# Binder mutations against a rhodanese-like target

The target is a rhodanese-like protein from Actinomycetes.

Target sequence: MVVLDQRLLESCRRYVDDMPPRFNYMTSPELAKALESHPDAYFVLDNRTPEAYAAGHIPGAVNMWFKDVLSDSNLALLPRDKTIVIVCWVGHTASQLVALLGLLGFTVAGLQYGMGESPVPDSPRAGWRDLGLPLEKKIG

Starting binder: GGGDDDDDEEERALKKMQIDALIEALQGLQEALAEDKDDDDEYKEERKEISEIISQLIEALKQLRASQ

A model of the two together, with the target as the first chain:
């Protein structure tokens, strides 16, 4: 049996004790309103590939590909004084990162249904693009 | 018996469900990191370190679950 790091155990206890009945998610309309009202309170982290990010992302979002977020250098860039909103394609990878980062002591929420699968409104899961919300593109 | 006992059981059951969901999410993340084929990737050692941290978080969550 590996001896547990007491700092990790304490972080887990705090997170579990304070965890709301539902998981930490925001809907796309909630995030859009929050960014309009309090843009400095949020850090939007786009965990998709650089290509997906360049093709269209939430205005002001920072791209850190899912597998690169967990490097020491990228973790050091994450703010401790803002709510980190994690954005993926449809939300599964976001839930995994929300769990990890929350347990490590960040204030974090996932964007429910992510960016969406397609700009076509045939998805039963209405993500950011599915709702026609603003997009920013990265040029070359 | 008492109303406090019923409320405590429901609250403990909710916490166990929340902890189980966290464990499942971390296990999924750990599997995704382990299936990376890029052994020559410059972040390979960092991913191994993070996978070890994830394992410690899972063990901590299991201990907290057992205490509920």
């Amino acid at each position: 049996m590996v001896v547990l790091d007491q700092r990790l155990l304490e972080s887990c206890r705090r997170y579990v004790d304070d965890m709301p009945p539902r998981f930490n998610y925001m809907t796309s309309p909630e995030l859009a309103k929050a960014l309009e009202s309090h843009p400095d309170a949020y850090f939007v982290l786009d965990n998709r590939t650089p290509e997906a990010y360049a093709a269209g992302h939430i205005p002001g979002a920072v791209n850190m590909w899912f597998k690169d977020v967990l490097s020491d250098s990228n973790l050091a860039l994450l703010p401790r004084d803002k709510t980190i909103v994690i954005v993926c394609w449809v939300g599964h990878t976001a839930s995994q990162l929300v769990a990890l980062l929350g347990l490590l002591g960040f204030t974090v929420a996932g964007l429910q249904y992510g960016m969406g699968e397609s700009p076509v409104p045939d998805s039963p899961r209405a993500g950011w693009r599915d709702l026609g919300l603003p997009l920013e593109k990265k040029i070359g | 018996g008492g109303g406090d006992d019923d409320d405590d059981e429901e609250e403990r059951a909710l916490k166990k469900m929340q902890i189980d969901a966290l464990i499942e999410a971390l296990q999924g993340l750990q599997e995704a990191l382990a299936e990376d084929k890029d052994d020559d990737d410059e972040y390979k050692e960092e991913r191994k370190e993070i996978s070890e941290i994830i394992s410690q978080l899972i063990e901590a969550l299991k201990q907290l679950r057992a205490s509920q």

All structures and binding outcomes here are computer predictions, not measurements.

## L33V and D36T

Do L33V and D36T together help, hurt or make no difference? They hurt predicted binding badly. In the starting baseline, the binder's Leu33 (first helix) and Asp36 (loop) only graze target Leu70 and Lys67, respectively. The candidate has no reliable pose, a loss those faint contacts do not explain.

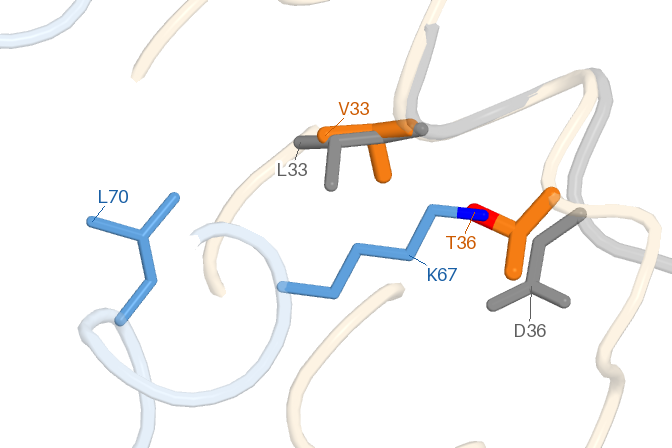
L33V and D36T overlaid on the earlier pose near Lys67 and Leu70, with old side chains gray, new ones orange and target residues blue. Throughout, dashed lines are the polar contacts of just the one model drawn; the text follows the consensus of the predictions, so the two can differ.

## A32R

Would A32R be worth keeping? No, predicted binding falls sharply. The binder's Ala32, in the first helix, just brushes target Phe66. With arginine the model finds no convincing arrangement, perhaps because a long, charged side chain cannot fit there.

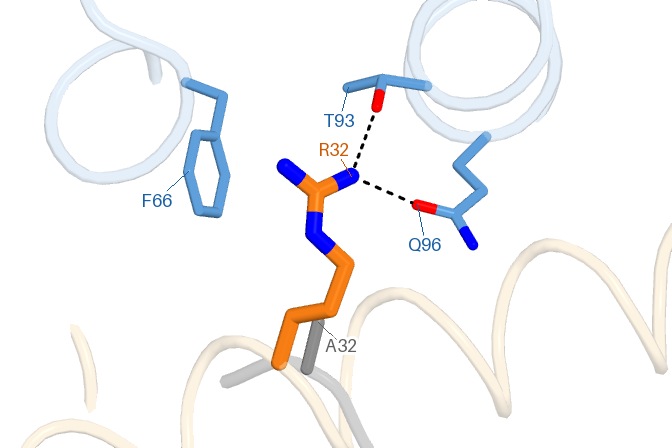
A32R with target Phe66, Thr93 and Gln96.

## K15M and L61F

Do K15M and L61F impair binding? Yes, severely, in the prediction. The binder's Lys15 hydrogen-bonds to the backbone of target Val16, while Leu61, in the second helix, rests against target Cys12 and Leu103. No dependable pose remains. Methionine's lack of a side-chain donor or phenylalanine's bulk could be responsible.

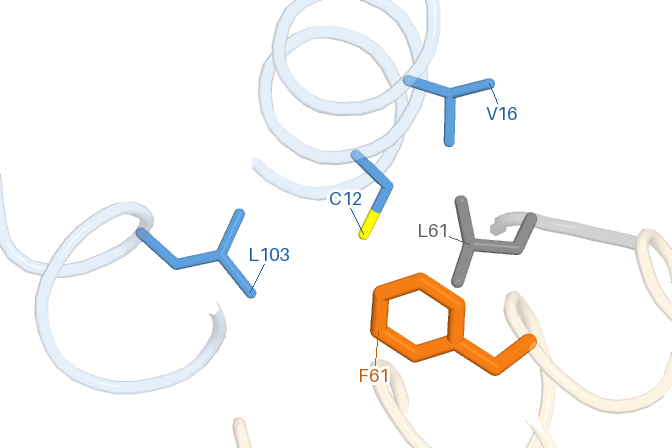
L61F with target Cys12, Val16 and Leu103.

## Q18K

Is Q18K helpful, harmful or neutral? Helpful: predicted binding improves, and this candidate becomes the baseline. The binder's Gln18, in the first helix, touched target Met19 and hydrogen-bonded to the Pro20 backbone. Lysine bonds to the backbones of target Val16 and Met19 and lies against both and Pro21. Binder Lys15 trades its backbone bond for a salt bridge with target Asp17. This richer network may explain the gain.

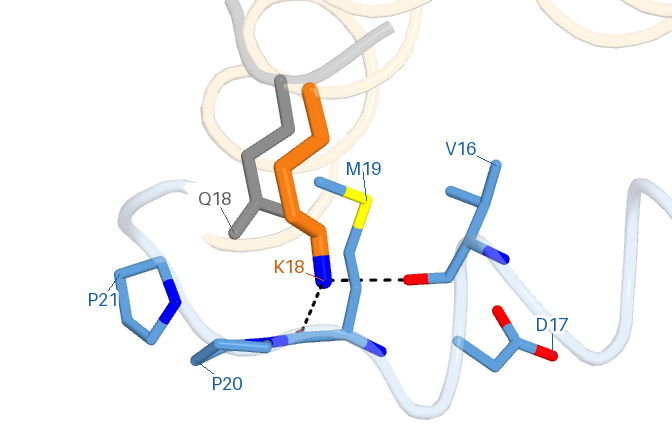
Q18K with target Val16, Asp17, Met19, Pro20 and Pro21.

## A25V and Y43L

Are A25V and Y43L worth adopting? No, computed binding declines. Binder Val25 keeps alanine's contact with target Gln96 and adds Phe23. In the second helix, however, Tyr43 lay against target Asp68 and Ser71, whereas leucine scarcely reaches Asp68. Losing that polar ring may be the cost, though neither mutation is tested alone.

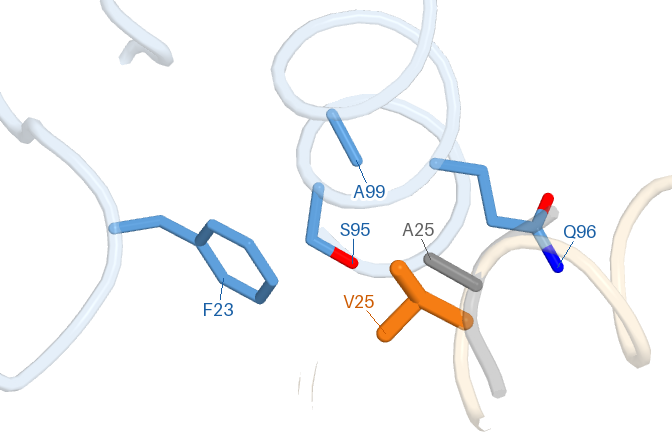
A25V with target Phe23, Ser95, Gln96 and Ala99.

## A21Y

Does A21Y weaken binding? No, predicted binding is about the same. The binder's Ala21 touches target Phe23; tyrosine adds contact with Met19 and a hydrogen bond to target Tyr25. Binder Leu22 loses Phe23, possibly offsetting these additions. The baseline stands.

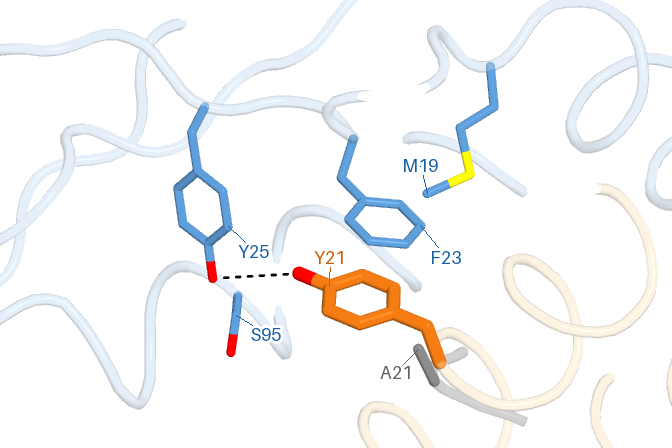
A21Y with target Met19, Phe23, Tyr25 and Ser95.

## A21Y, A25Q and L29F

How do A21Y, A25Q and L29F rate together? They improve predicted binding, and all three enter the baseline. Binder Tyr21 touches target Phe23, as alanine did. Gln25 keeps target Gln96, adds Ala99 and hydrogen-bonds to Ser95. Phe29 retains leucine's contacts with target Phe66, Gln96 and Leu100, exchanging Leu70 for Leu97.

An amide suits the serine, and a ring suits the largely hydrophobic patch. Since A21Y alone is neutral, the other two probably contribute, but their shares are unknown.

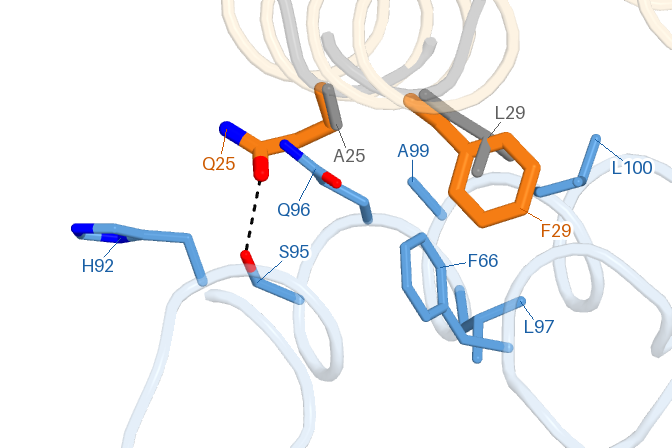
L29F and A25Q with target Phe66, Ser95, Gln96, Leu97, Ala99 and Leu100.

## I19E and D38E

Should I19E and D38E be kept? No, predicted binding drops steeply, leaving no trustworthy pose. The binder's Ile19 sits against target Val16, while Asp38, in the loop, has no lasting target contact. Placing a charge against valine is the likelier problem.

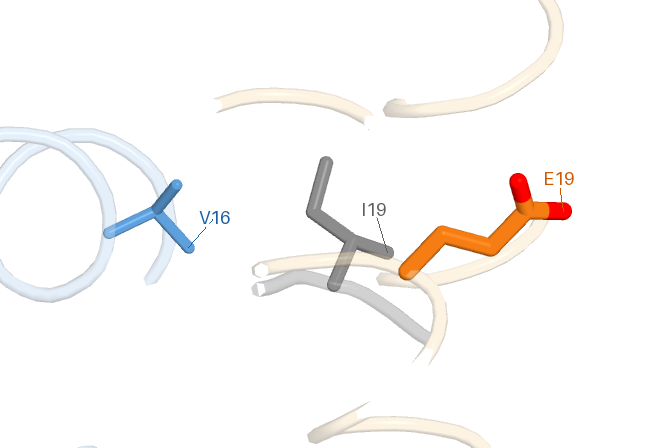
I19E overlaid on the earlier pose beside target Val16.

## K15L and F29H

Is binding impaired by K15L and F29H? Yes, the predicted loss is large, and the model cannot place the binder with confidence. Leucine cannot form binder Lys15's salt bridge with target Asp17. Histidine is more polar than Phe29 and may suit target Phe66, Leu97 and Leu100 poorly. Either could matter.

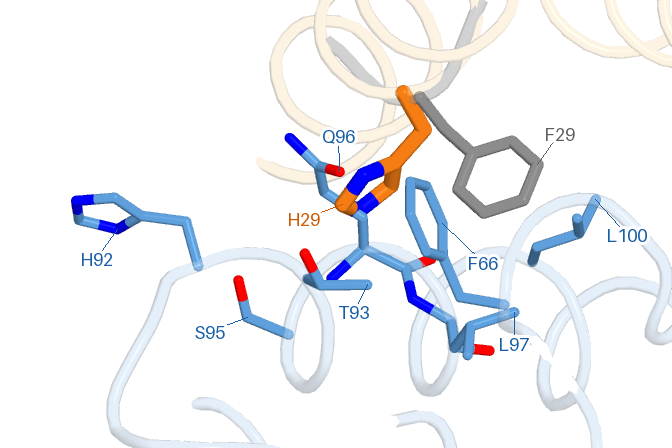
F29H overlaid on the earlier pose among target Phe66, Gln96, Leu97 and Leu100.

## L14A and Y21D

Do L14A and Y21D help, hurt or change little? They hurt predicted binding. The binder's Leu14 only skims target Pro21, and alanine makes no stable contact. Asp21 largely loses tyrosine's contact with target Phe23. A carboxylate may be unwelcome beside that ring, though L14A could contribute.

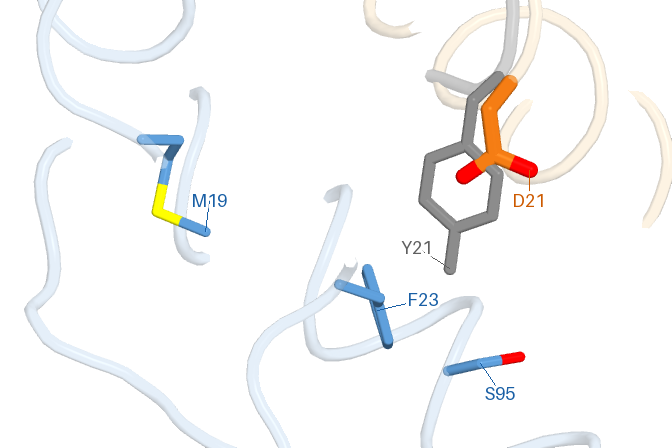
Y21D with target Met19, Phe23 and Ser95.

## E59R

Is E59R worth keeping? Not especially; computed binding barely moves. The binder's Glu59, in the second helix, leans on target Leu4, while arginine only brushes Val2 and Leu4. Charge here seems unimportant.

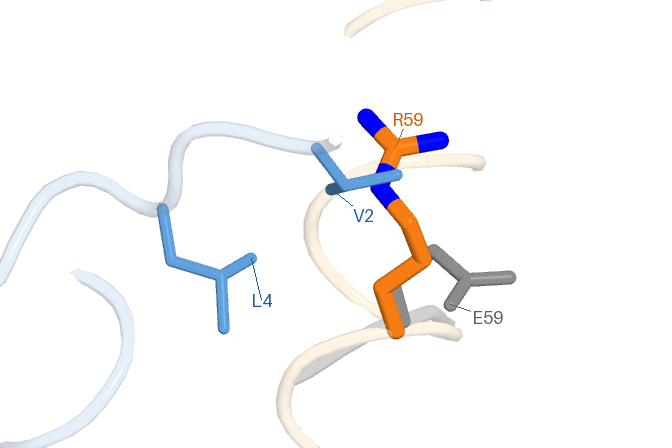
E59R with target Val2 and Leu4.

## K18W, G28N and D38Q

Do K18W, G28N and D38Q damage binding? No, the prediction is essentially unchanged, so the baseline stays. Binder Trp18 gives up lysine's backbone hydrogen bonds and lies against target Tyr15 and Met19. Asn28 meets target Gln96 more fully than glycine did, and loop position 38 remains unengaged. The added packing may compensate for the lost bonds.

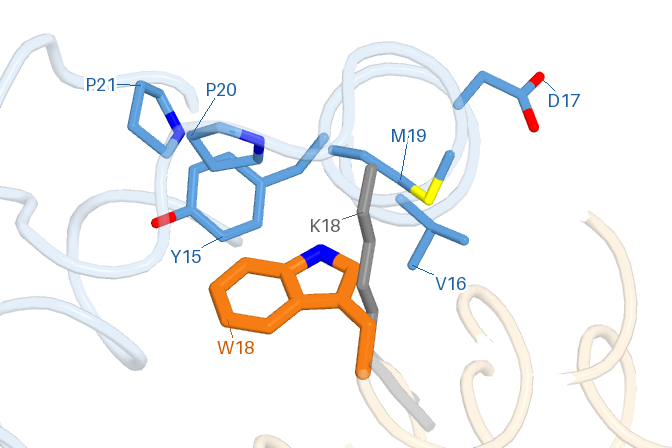
K18W with target Tyr15, Val16, Met19 and Pro21.

## Q63N

Is Q63N a gain, a loss or neutral? It is neutral for predicted binding. The binder's Gln63, late in the second helix, touches target Leu4; the shorter asparagine only grazes Met1. The Leu4 contact appears dispensable.

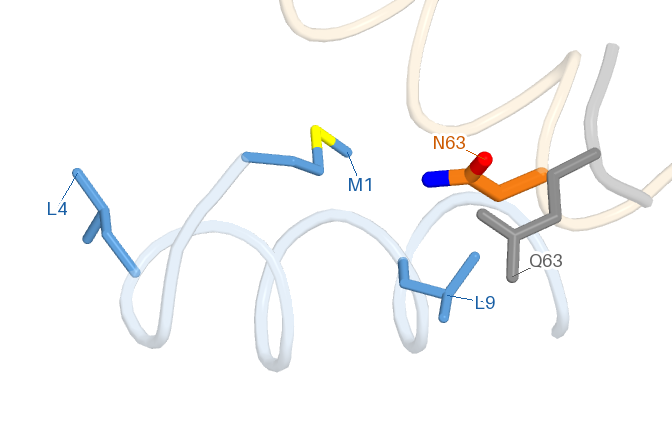
Q63N with target Met1, Leu4 and Leu9.

## A60W

Would adopting A60W pay off? Not really; modelled binding hardly changes. Binder Ala60 touches target Leu9, and tryptophan extends to Cys12 and Arg13. Neighbouring Glu59 and Leu61 lose target Leu4 and Cys12, respectively, so the ring may merely redistribute packing.

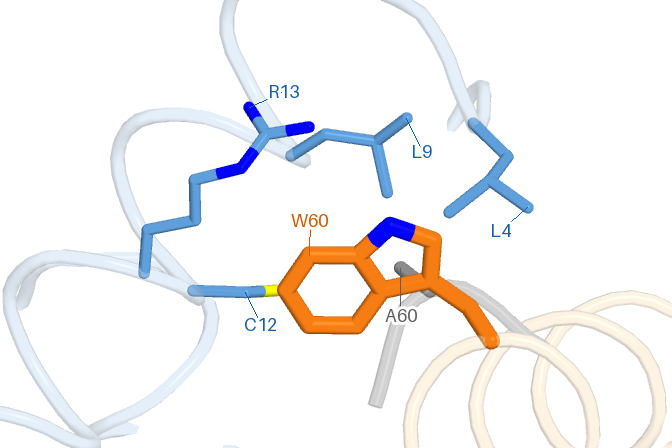
A60W with target Leu4, Leu9, Cys12 and Arg13.

## L22Q, D38H and L61M

Do L22Q, D38H and L61M impair binding? Yes, predicted binding is far weaker. The binder's Leu22, in the first helix, nestles among target Tyr15, Met19, Ala99 and Leu103; glutamine retains only Met19. Met61 keeps leucine's contacts and adds target Val16, while position 38 still has no steady partner. Putting a polar group in that hydrophobic cluster is the likeliest cause, though it is not isolated.

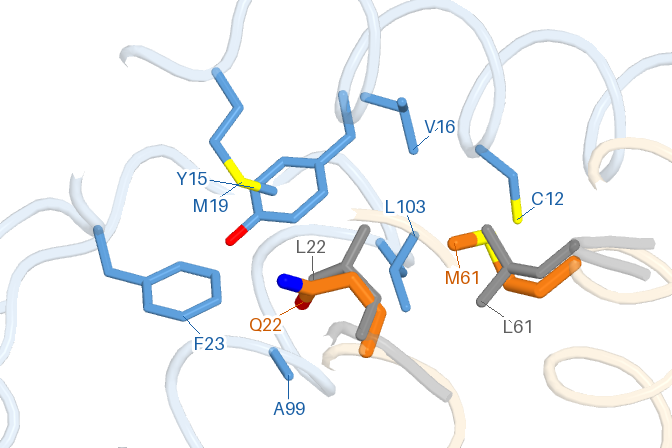
L22Q and L61M with target Cys12, Tyr15, Val16, Met19, Ala99 and Leu103.

## I50T and I53L

Do I50T and I53L help, hurt or do neither? They help predicted binding, and both join the baseline. In the binder's second helix, Thr50 loosens isoleucine's contact with target Leu70. Leu53 reaches target Leu104, whereas Ile53 had no consistent partner. Leucine's shape and preference for helices may explain the gain, but the mutations are only tested together.

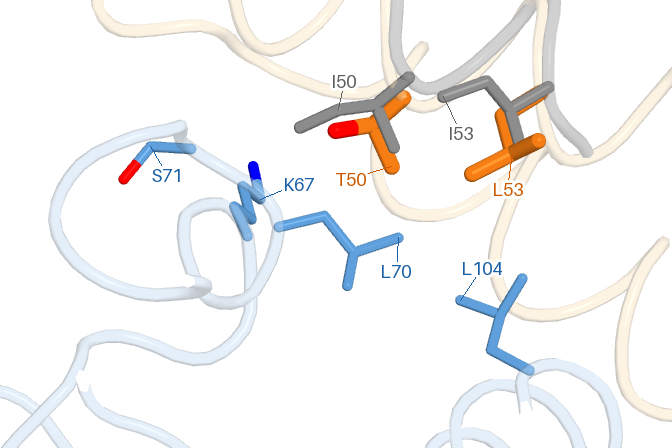
I50T and I53L with target Lys67, Leu70, Ser71 and Leu104.

## What this target wants from a binder

The best design carries Q18K, A21Y, A25Q, L29F, I50T and I53L, and is predicted to bind far better than the start.

Final binder: GGGDDDDDEEERALKKMKIDYLIEQLQGFQEALAEDKDDDDEYKEERKETSELISQLIEALKQLRASQ

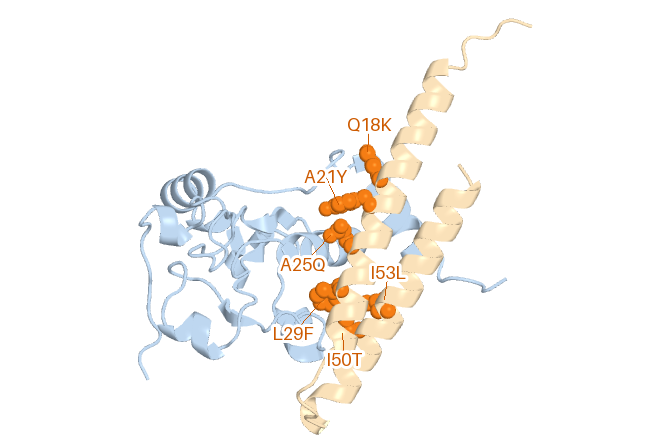
The final complex, with the target pale blue, the binder pale orange and the changed side chains as orange spheres.

The predictions favor a hydrophobic face spanning both binder helices. Ile19 meets target Val16, while Leu22, Leu26 and Phe29 cover the region around target Ala99, Leu100, Leu103 and Phe66. Binder Leu53, Leu57 and Leu61 extend the face over target Leu104, Leu8 and Cys12.

Polar partners complete it: binder Lys15 for target Asp17, Gln25 for Ser95, and Tyr43 and Arg47 for Asp68. Lysine is favored over glutamine at binder position 18, although tryptophan is tolerated in combination. Positions 59, 60 and 63 accept the substitutions tried.

The predictions argue against arginine at binder position 32. Less certainly, because these mutations come in groups, they disfavor polar or charged residues at 19, 22 and 29, aspartate at 21, replacing Lys15, Tyr43 or Leu61, and pairing L33V with D36T.